Mutating a minibinder against conserved oligomeric Golgi complex subunit 5

The starting design was a 63-residue minibinder that laid two helices, joined by a loop, across a mostly helical surface of conserved oligomeric Golgi complex subunit 5 from Heligmosomoides polygyrus. All structures and mutation effects were computed, and none was measured experimentally.

Target sequence: LADYIIQLFLLNATLLRPLTDAIRRQLRADFNSLLDAVDTKLSPSEKYQDRDKLLSVFSIGQEGSTDVHDAQLPAWVYVHILIADSPSSLVSPNASVEWTVEQYVKWCCEHSDLEIISFLSGLMTSYTTSVINRHETQYVPHYPTIMELVKKATAGSTT

Starting binder sequence: SKEEELKEYGKKQIKQYRELFEEELKKQEDLDEEEIEKAEEVNEISKKILERLFEIKIEELKQ

This is the structural model for those sequences.
Amino acid sequence: LADYIIQLFLLNATLLRPLTDAIRRQLRADFNSLLDAVDTKLSPSEKYQDRDKLLSVFSIGQEGSTDVHDAQLPAWVYVHILIADSPSSLVSPNASVEWTVEQYVKWCCEHSDLEIISFLSGLMTSYTTSVINRHETQYVPHYPTIMELVKKATAGSTT
Amino acid sequence: SKEEELKEYGKKQIKQYRELFEEELKKQEDLDEEEIEKAEEVNEISKKILERLFEIKIEELKQ
Repeated sequence: LADYIIQLFLLNATLLRPLTDAIRRQLRADFNSLLDAVDTKLSPSEKYQDRDKLLSVFSIGQEGSTDVHDAQLPAWVYVHILIADSPSSLVSPNASVEWTVEQYVKWCCEHSDLEIISFLSGLMTSYTTSVINRHETQYVPHYPTIMELVKKATAGSTT
Repeated sequence: SKEEELKEYGKKQIKQYRELFEEELKKQEDLDEEEIEKAEEVNEISKKILERLFEIKIEELKQ
């Protein structure tokens, strides 16, 4: 239950765009409060134990952030944040298939972490093709980081 | 208006969050009444957190 609640919060919180400094600060404080509530009122998560690493999720994409590879959270969490911090030319995951956010959230709840990151890989392929077809010279700033996360998560799935 | 759209979006997302939370809670094995009540307290905390986030987004929209 604890793991589900943590992931459900992060799923809903990281689809908010644009990701401003005010929102990042509020999300960090709120996530810390949620983690406290989970630890004291429910059984603590066996999967999500390192508080500092968990809270660092909301620093991803900022200059000086180092902890993408040290993170305990599923790759799709970080990709969602990086998309939310990107210009609108990189569309939100739900918009890429003409779904409401509500439909996308429900779909994510019904699918595995690998299925979600595979969907996001397809989104990034479509974005890449769109940039090429429009003869644009630049990708969104987070493009290399997003592509690295997607490639590692899909290559790391052996079982 | 965009403010009204954002408010409606927030209401739908919070409602869905609580419904999904309740569905997962029902799947849990052998929870007693105290454990259910504590889980509902966490659900309420999550609701308040999301409401505050949408309030911030609405204030950002006004600027």

The binder's first helix ran along target Tyr4, Ile5, Leu8 and Asn12 and reached across to Val101 and Glu102. Its second helix stretched from target Lys41 to a hydrophobic patch formed by target Leu16, Ile23 and Leu27. Every mutation was made in the binder, and each mutant was built on and compared with the running best, initially this design.

The first mutant combined Gln13 to Glu, Leu20 to Met and Glu60 to Ser, and predicted binding was reduced. Met20 reached further, to target Lys106 and Cys109, but hydrogen bonds to target Asn12 and Thr20 disappeared. Glu13 also sat near target Glu102, where like charges may have repelled. The starting design was retained.

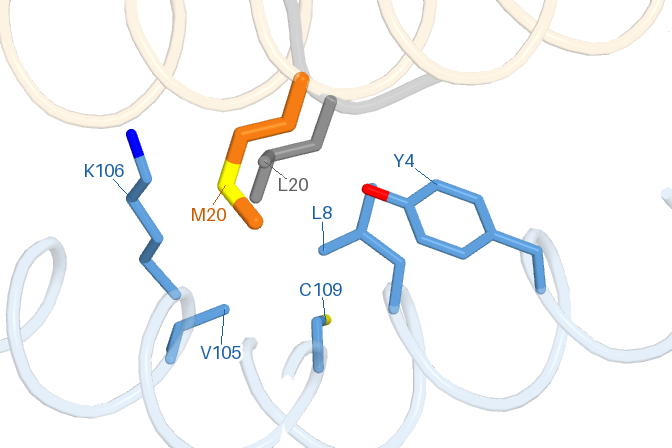
Leu20 to Met near target Leu8, Lys106 and Cys109, with the old side chain gray, the new one orange and target residues blue. The close-ups each come from a single predicted structure, whose polar contacts are dashed; the text counts only contacts that most of the models share.

Asn43 to Phe, in the second helix, strengthened the modelled interaction and was carried forward. Neither side chain made steady contact with the target, so the effect was probably indirect. Elsewhere, binder Ser46 met target Leu34, and binder Leu20 gained contacts with target Tyr4 and Cys109.

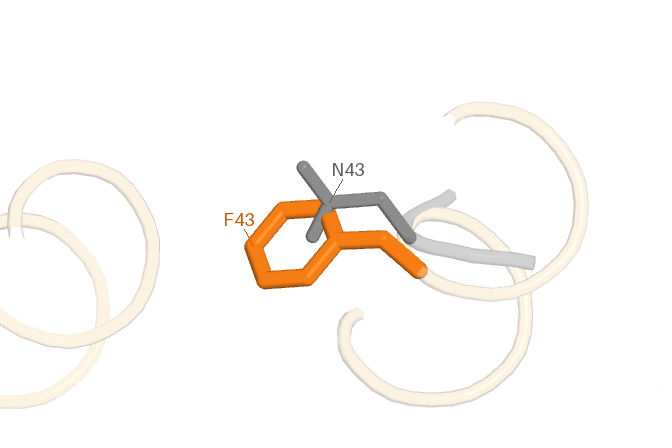
Asn43 to Phe, with no target residue near enough to be drawn.

Leu53 to Phe with Lys57 to Arg was predicted to be deleterious and was dropped. Leu53 had lain against target Phe9, Gln26 and Leu27, whereas the ring met Leu16 and Ile23 instead. Arg57 lacked the lysine's hydrogen bond to the backbone of target Pro18. Either change could have been responsible.

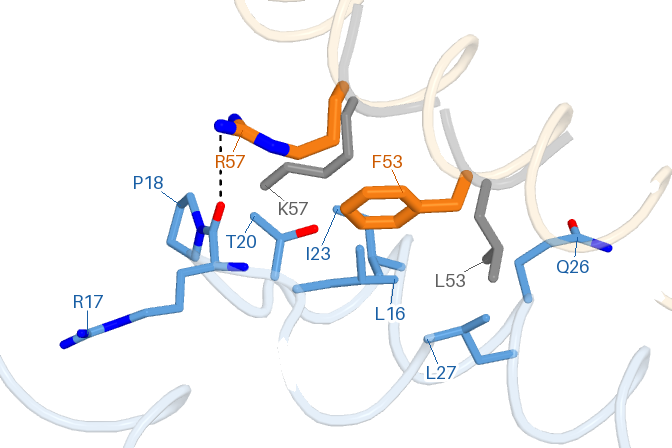
Leu53 to Phe and Lys57 to Arg beside target Leu16, Pro18, Ile23, Gln26 and Leu27.

Lys12 to Arg, in the first helix, left predicted binding unchanged and was not adopted. A simple contact with target Glu102 became a salt bridge, but the lysine had already supplied a positive charge nearby.

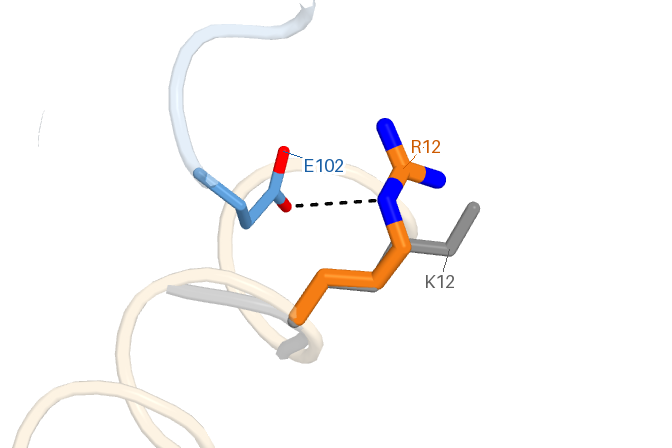
Lys12 to Arg next to target Glu102.

Lys57 to Arg alone was predicted to be neutral and was set aside. The arginine traded a backbone hydrogen bond with target Pro18 for one with Arg17 and also touched Leu16. This pointed to Phe53 as the likelier problem in the earlier pair.

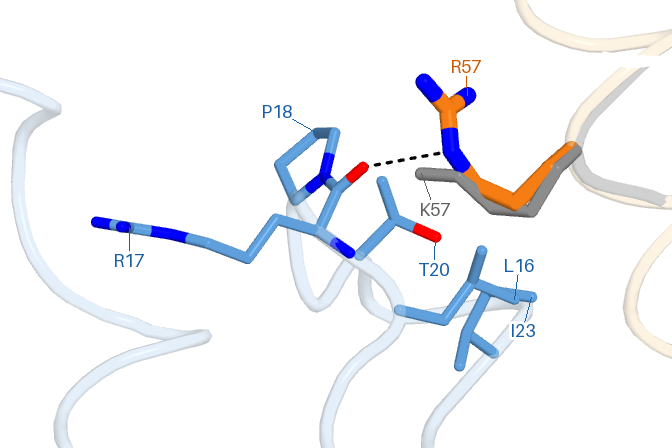
Lys57 to Arg near target Leu16, Arg17, Pro18 and Ile23.

Tyr9 to Glu, Gln28 to Tyr and Ile49 to Gly together improved predicted binding, giving a new running best. In the binder's loop, Tyr28 rested against target Leu1 and hydrogen-bonded to its backbone, where glutamine had only grazed it. However, Glu9 largely let go of target Val101, and Gly49 of target Phe9 and Asp30. The new loop contact may have outweighed those losses, though no mutation was tested alone.

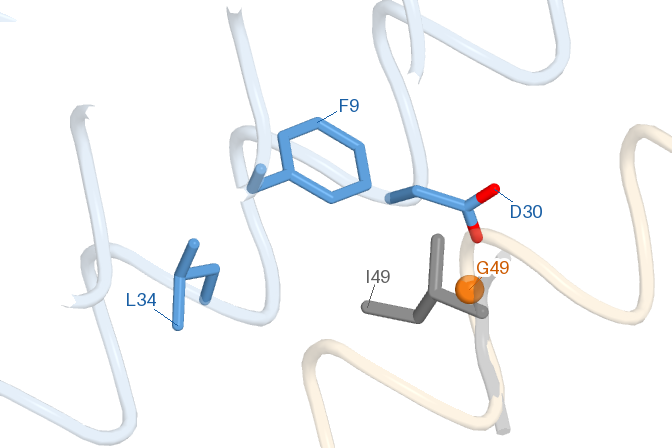
Ile49 to Gly facing target Phe9, Asp30 and Leu34.

When Lys12 to Arg and Lys57 to Arg were combined on this background, the modelled interaction got stronger, and both were kept. Arg12 turned a faint contact with target Glu102 into a salt bridge. Arg57 leaned on target Leu16, giving up the lysine's backbone hydrogen bonds, and binder Gln13 regained a hydrogen bond to target Asn12. Each mutation had been neutral singly, so either the pairing or the altered background may have mattered.

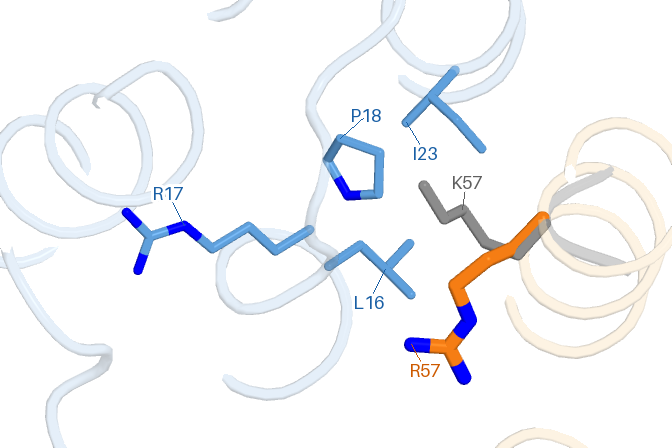
Lys57 to Arg alongside target Leu16, Arg17, Pro18 and Ile23.

Glu9 to Phe reduced predicted binding and was rejected. Both side chains touched target Val101, so the ring found no new partner. Binder Arg57 lost target Leu16 while other contacts formed, leaving no clear explanation.

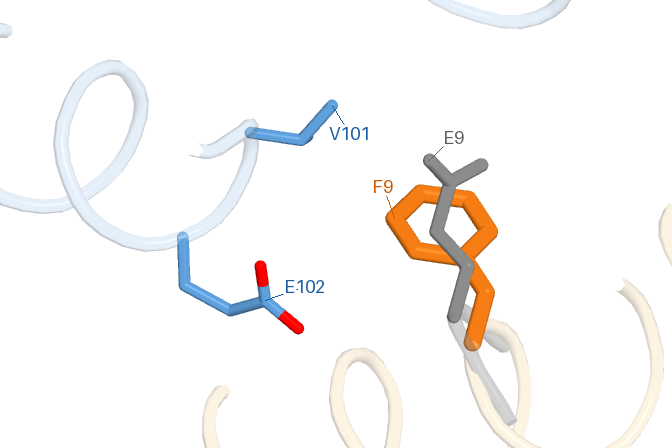
Glu9 to Phe near target Val101 and Glu102.

Ile36 to Lys with Lys38 to Leu made no appreciable difference to predicted binding, and the running best stood. Position 36 had no steady target contact in either form, and leucine at 38 lay against target Lys41 as lysine had.

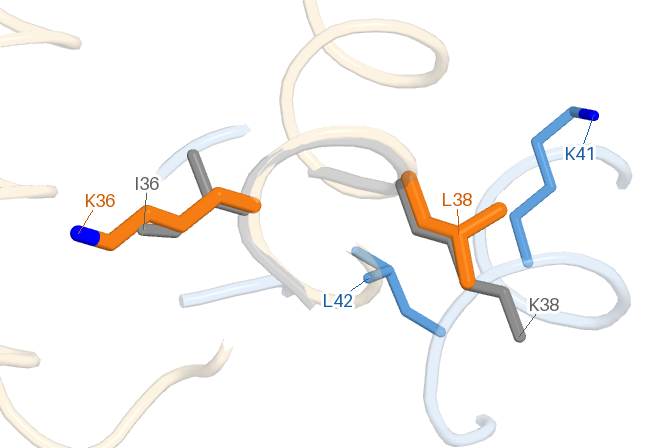
Lys38 to Leu and Ile36 to Lys, with target Lys41 and Leu42.

The combination of Tyr17 to Ser, Glu29 to Pro and Lys47 to Met was predicted to be beneficial and became the running best. The small serine lost the tyrosine's contact with target Phe9 but kept Leu8 and formed a hydrogen bond to Asn12. Positions 29 and 47 had no steady target contact before or after. Proline may have stiffened the loop, but the contributions could not be separated.

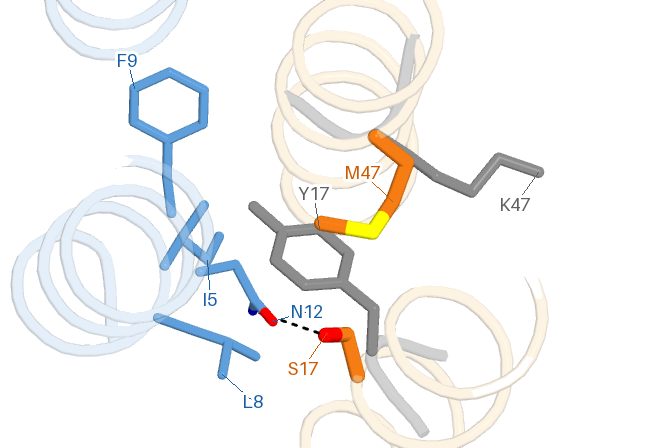
Tyr17 to Ser and Lys47 to Met, with target Ile5, Leu8, Phe9 and Asn12.

With Tyr28 to Trp, the modelled interaction stayed about as strong, so tyrosine remained. Tryptophan still covered target Leu1 without the backbone hydrogen bond, suggesting that this bond was not essential.

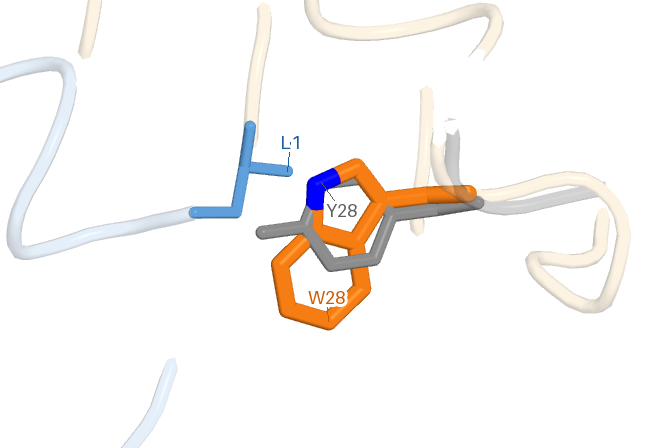
Tyr28 to Trp against target Leu1.

Leu20 to Ile, Leu31 to His and Leu53 to Phe made the modelled interaction much weaker and were discarded. Ile20 left target Leu8 for Tyr4 and Cys109, His31 lost a marginal contact with target Leu1, and Phe53 lost target Gln26. The first helix also shed contacts with target Val101 and Glu102. Phe53 had again appeared in a poorer mutant, hinting that flexible leucine fitted this patch better than a rigid ring.

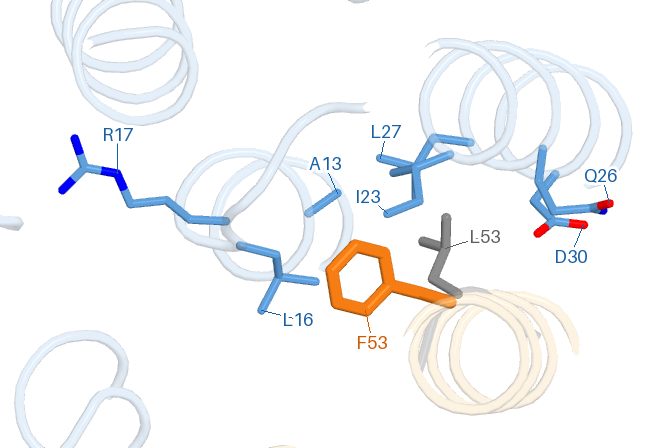
Leu53 to Phe among target Leu16, Ile23, Gln26 and Leu27.

Glu41 to Gln was predicted to be neutral and was not kept. A hydrogen bond replaced the salt bridge to target Lys41, so an uncharged polar partner apparently sufficed.

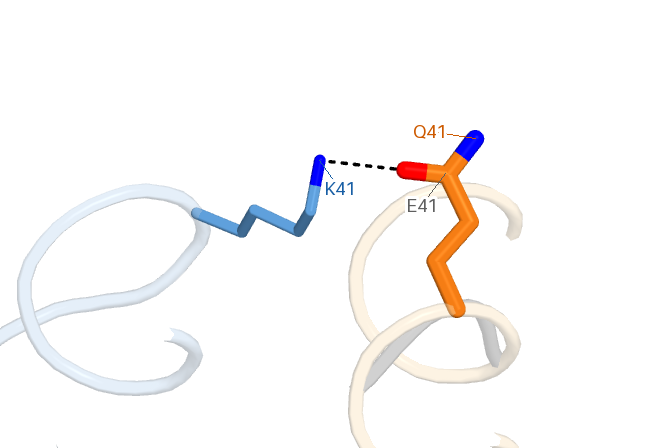
Glu41 to Gln beside target Lys41.

After Gln13 to Phe, predicted binding was reduced, and glutamine stayed. The ring extended its contacts to target Leu16 and Glu102 but could not reproduce the hydrogen bond to target Asn12. Covering that polar amide with a nonpolar group may have cost more than the added contact returned.

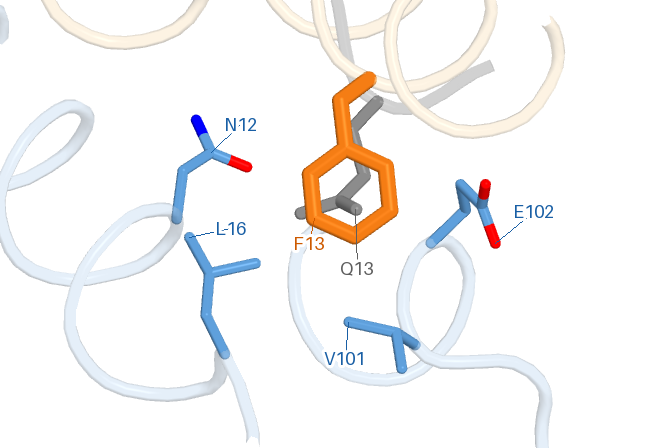
Gln13 to Phe among target Asn12, Leu16, Val101 and Glu102.

Phe54 to Tyr weakened the modelled interaction and was dropped. Both rings touched target Leu16, but binder Leu50 lost target Phe9 and Ala13. The added hydroxyl may have shifted how the second helix sat.

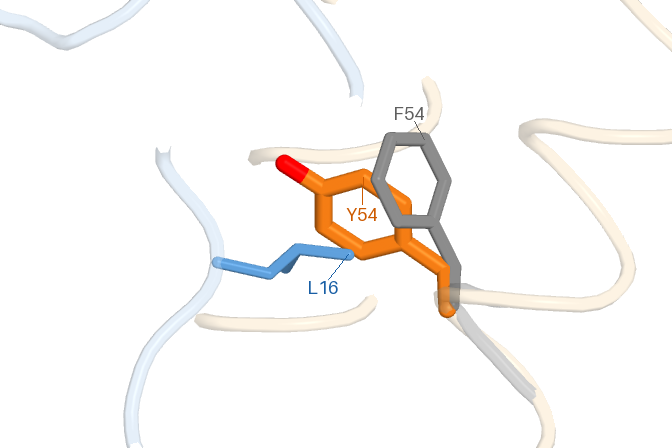
Phe54 to Tyr next to target Leu16.

Glu9 to Asp, Tyr28 to Phe and Arg57 to Lys were jointly predicted to be deleterious, and none was kept. The shorter Asp9 no longer reached target Val101, and Phe28 lacked the hydroxyl for bonding to target Leu1. Lys57 recovered backbone hydrogen bonds to target Arg17 and Pro18 but left Leu16. Binder Leu50 again lost target Phe9 and Ala13.

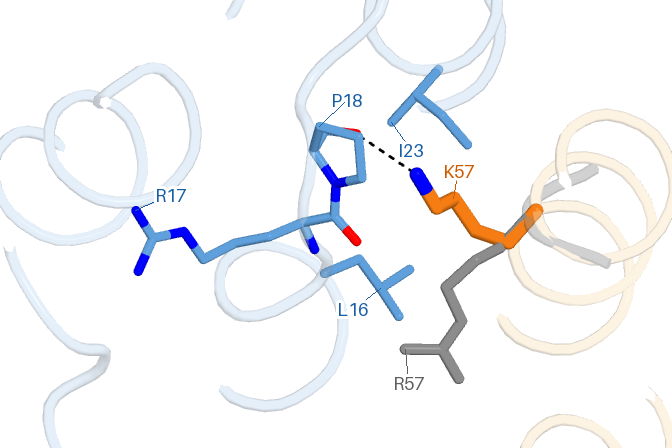
Arg57 to Lys near target Leu16, Arg17, Pro18 and Ile23.

Leu20 to Asp, Lys38 to Asp and Arg52 to Leu reduced predicted binding, leaving the running best in place. Asp20 gained a salt bridge with target Lys106 but abandoned the hydrophobic Leu8, while Asp38 still touched target Lys41. Leu52 kept target Gln26 but forfeited the salt bridge to Asp30. The new charge pair apparently did not repay these losses.

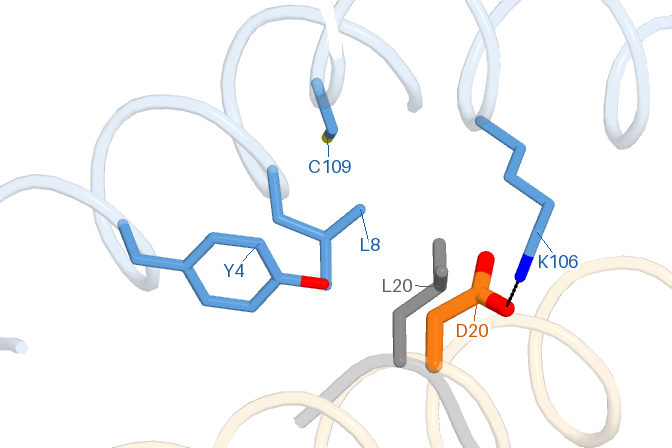
Leu20 to Asp among target Tyr4, Leu8, Lys106 and Cys109.

The best design overall carried Tyr9 to Glu, Lys12 to Arg, Tyr17 to Ser, Gln28 to Tyr, Glu29 to Pro, Asn43 to Phe, Lys47 to Met, Ile49 to Gly and Lys57 to Arg. Its predicted binding was greatly improved over the start, and its interface was modelled with confidence.

Final binder sequence: SKEEELKEEGKRQIKQSRELFEEELKKYPDLDEEEIEKAEEVFEISMKGLERLFEIRIEELKQ

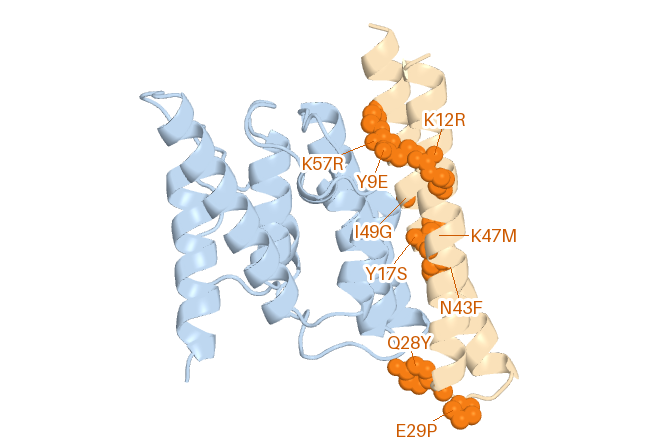
The final complex, with the target pale blue, the binder pale orange and side chains that differ from the start as orange spheres.

The predictions favored a binder with hydrophobic side chains along both helices: Leu20 on target Leu8, Phe21 and Val42 on target Ile5, Leu50 on target Phe9 and Ala13, and Leu53 and Phe54 around target Leu16. They also favored a tyrosine or tryptophan at binder position 28 over target Leu1. The preferred polar partners were Gln13 and Ser17 for target Asn12, and Arg12 and Arg52 for target Glu102 and Asp30, respectively. Several of these residues were never varied or were changed only in groups, so their individual worth remained uncertain. Binder positions 36, 38 and 41 tolerated some change.

The predictions disfavored phenylalanine at binder positions 9 and 13 and tyrosine at 54. In combined mutants, they also went against phenylalanine at 53 and every tested replacement of Leu20. On this surface, extra bulk or a new salt bridge was generally a poor trade for an established hydrophobic contact or a polar partner for target Asn12.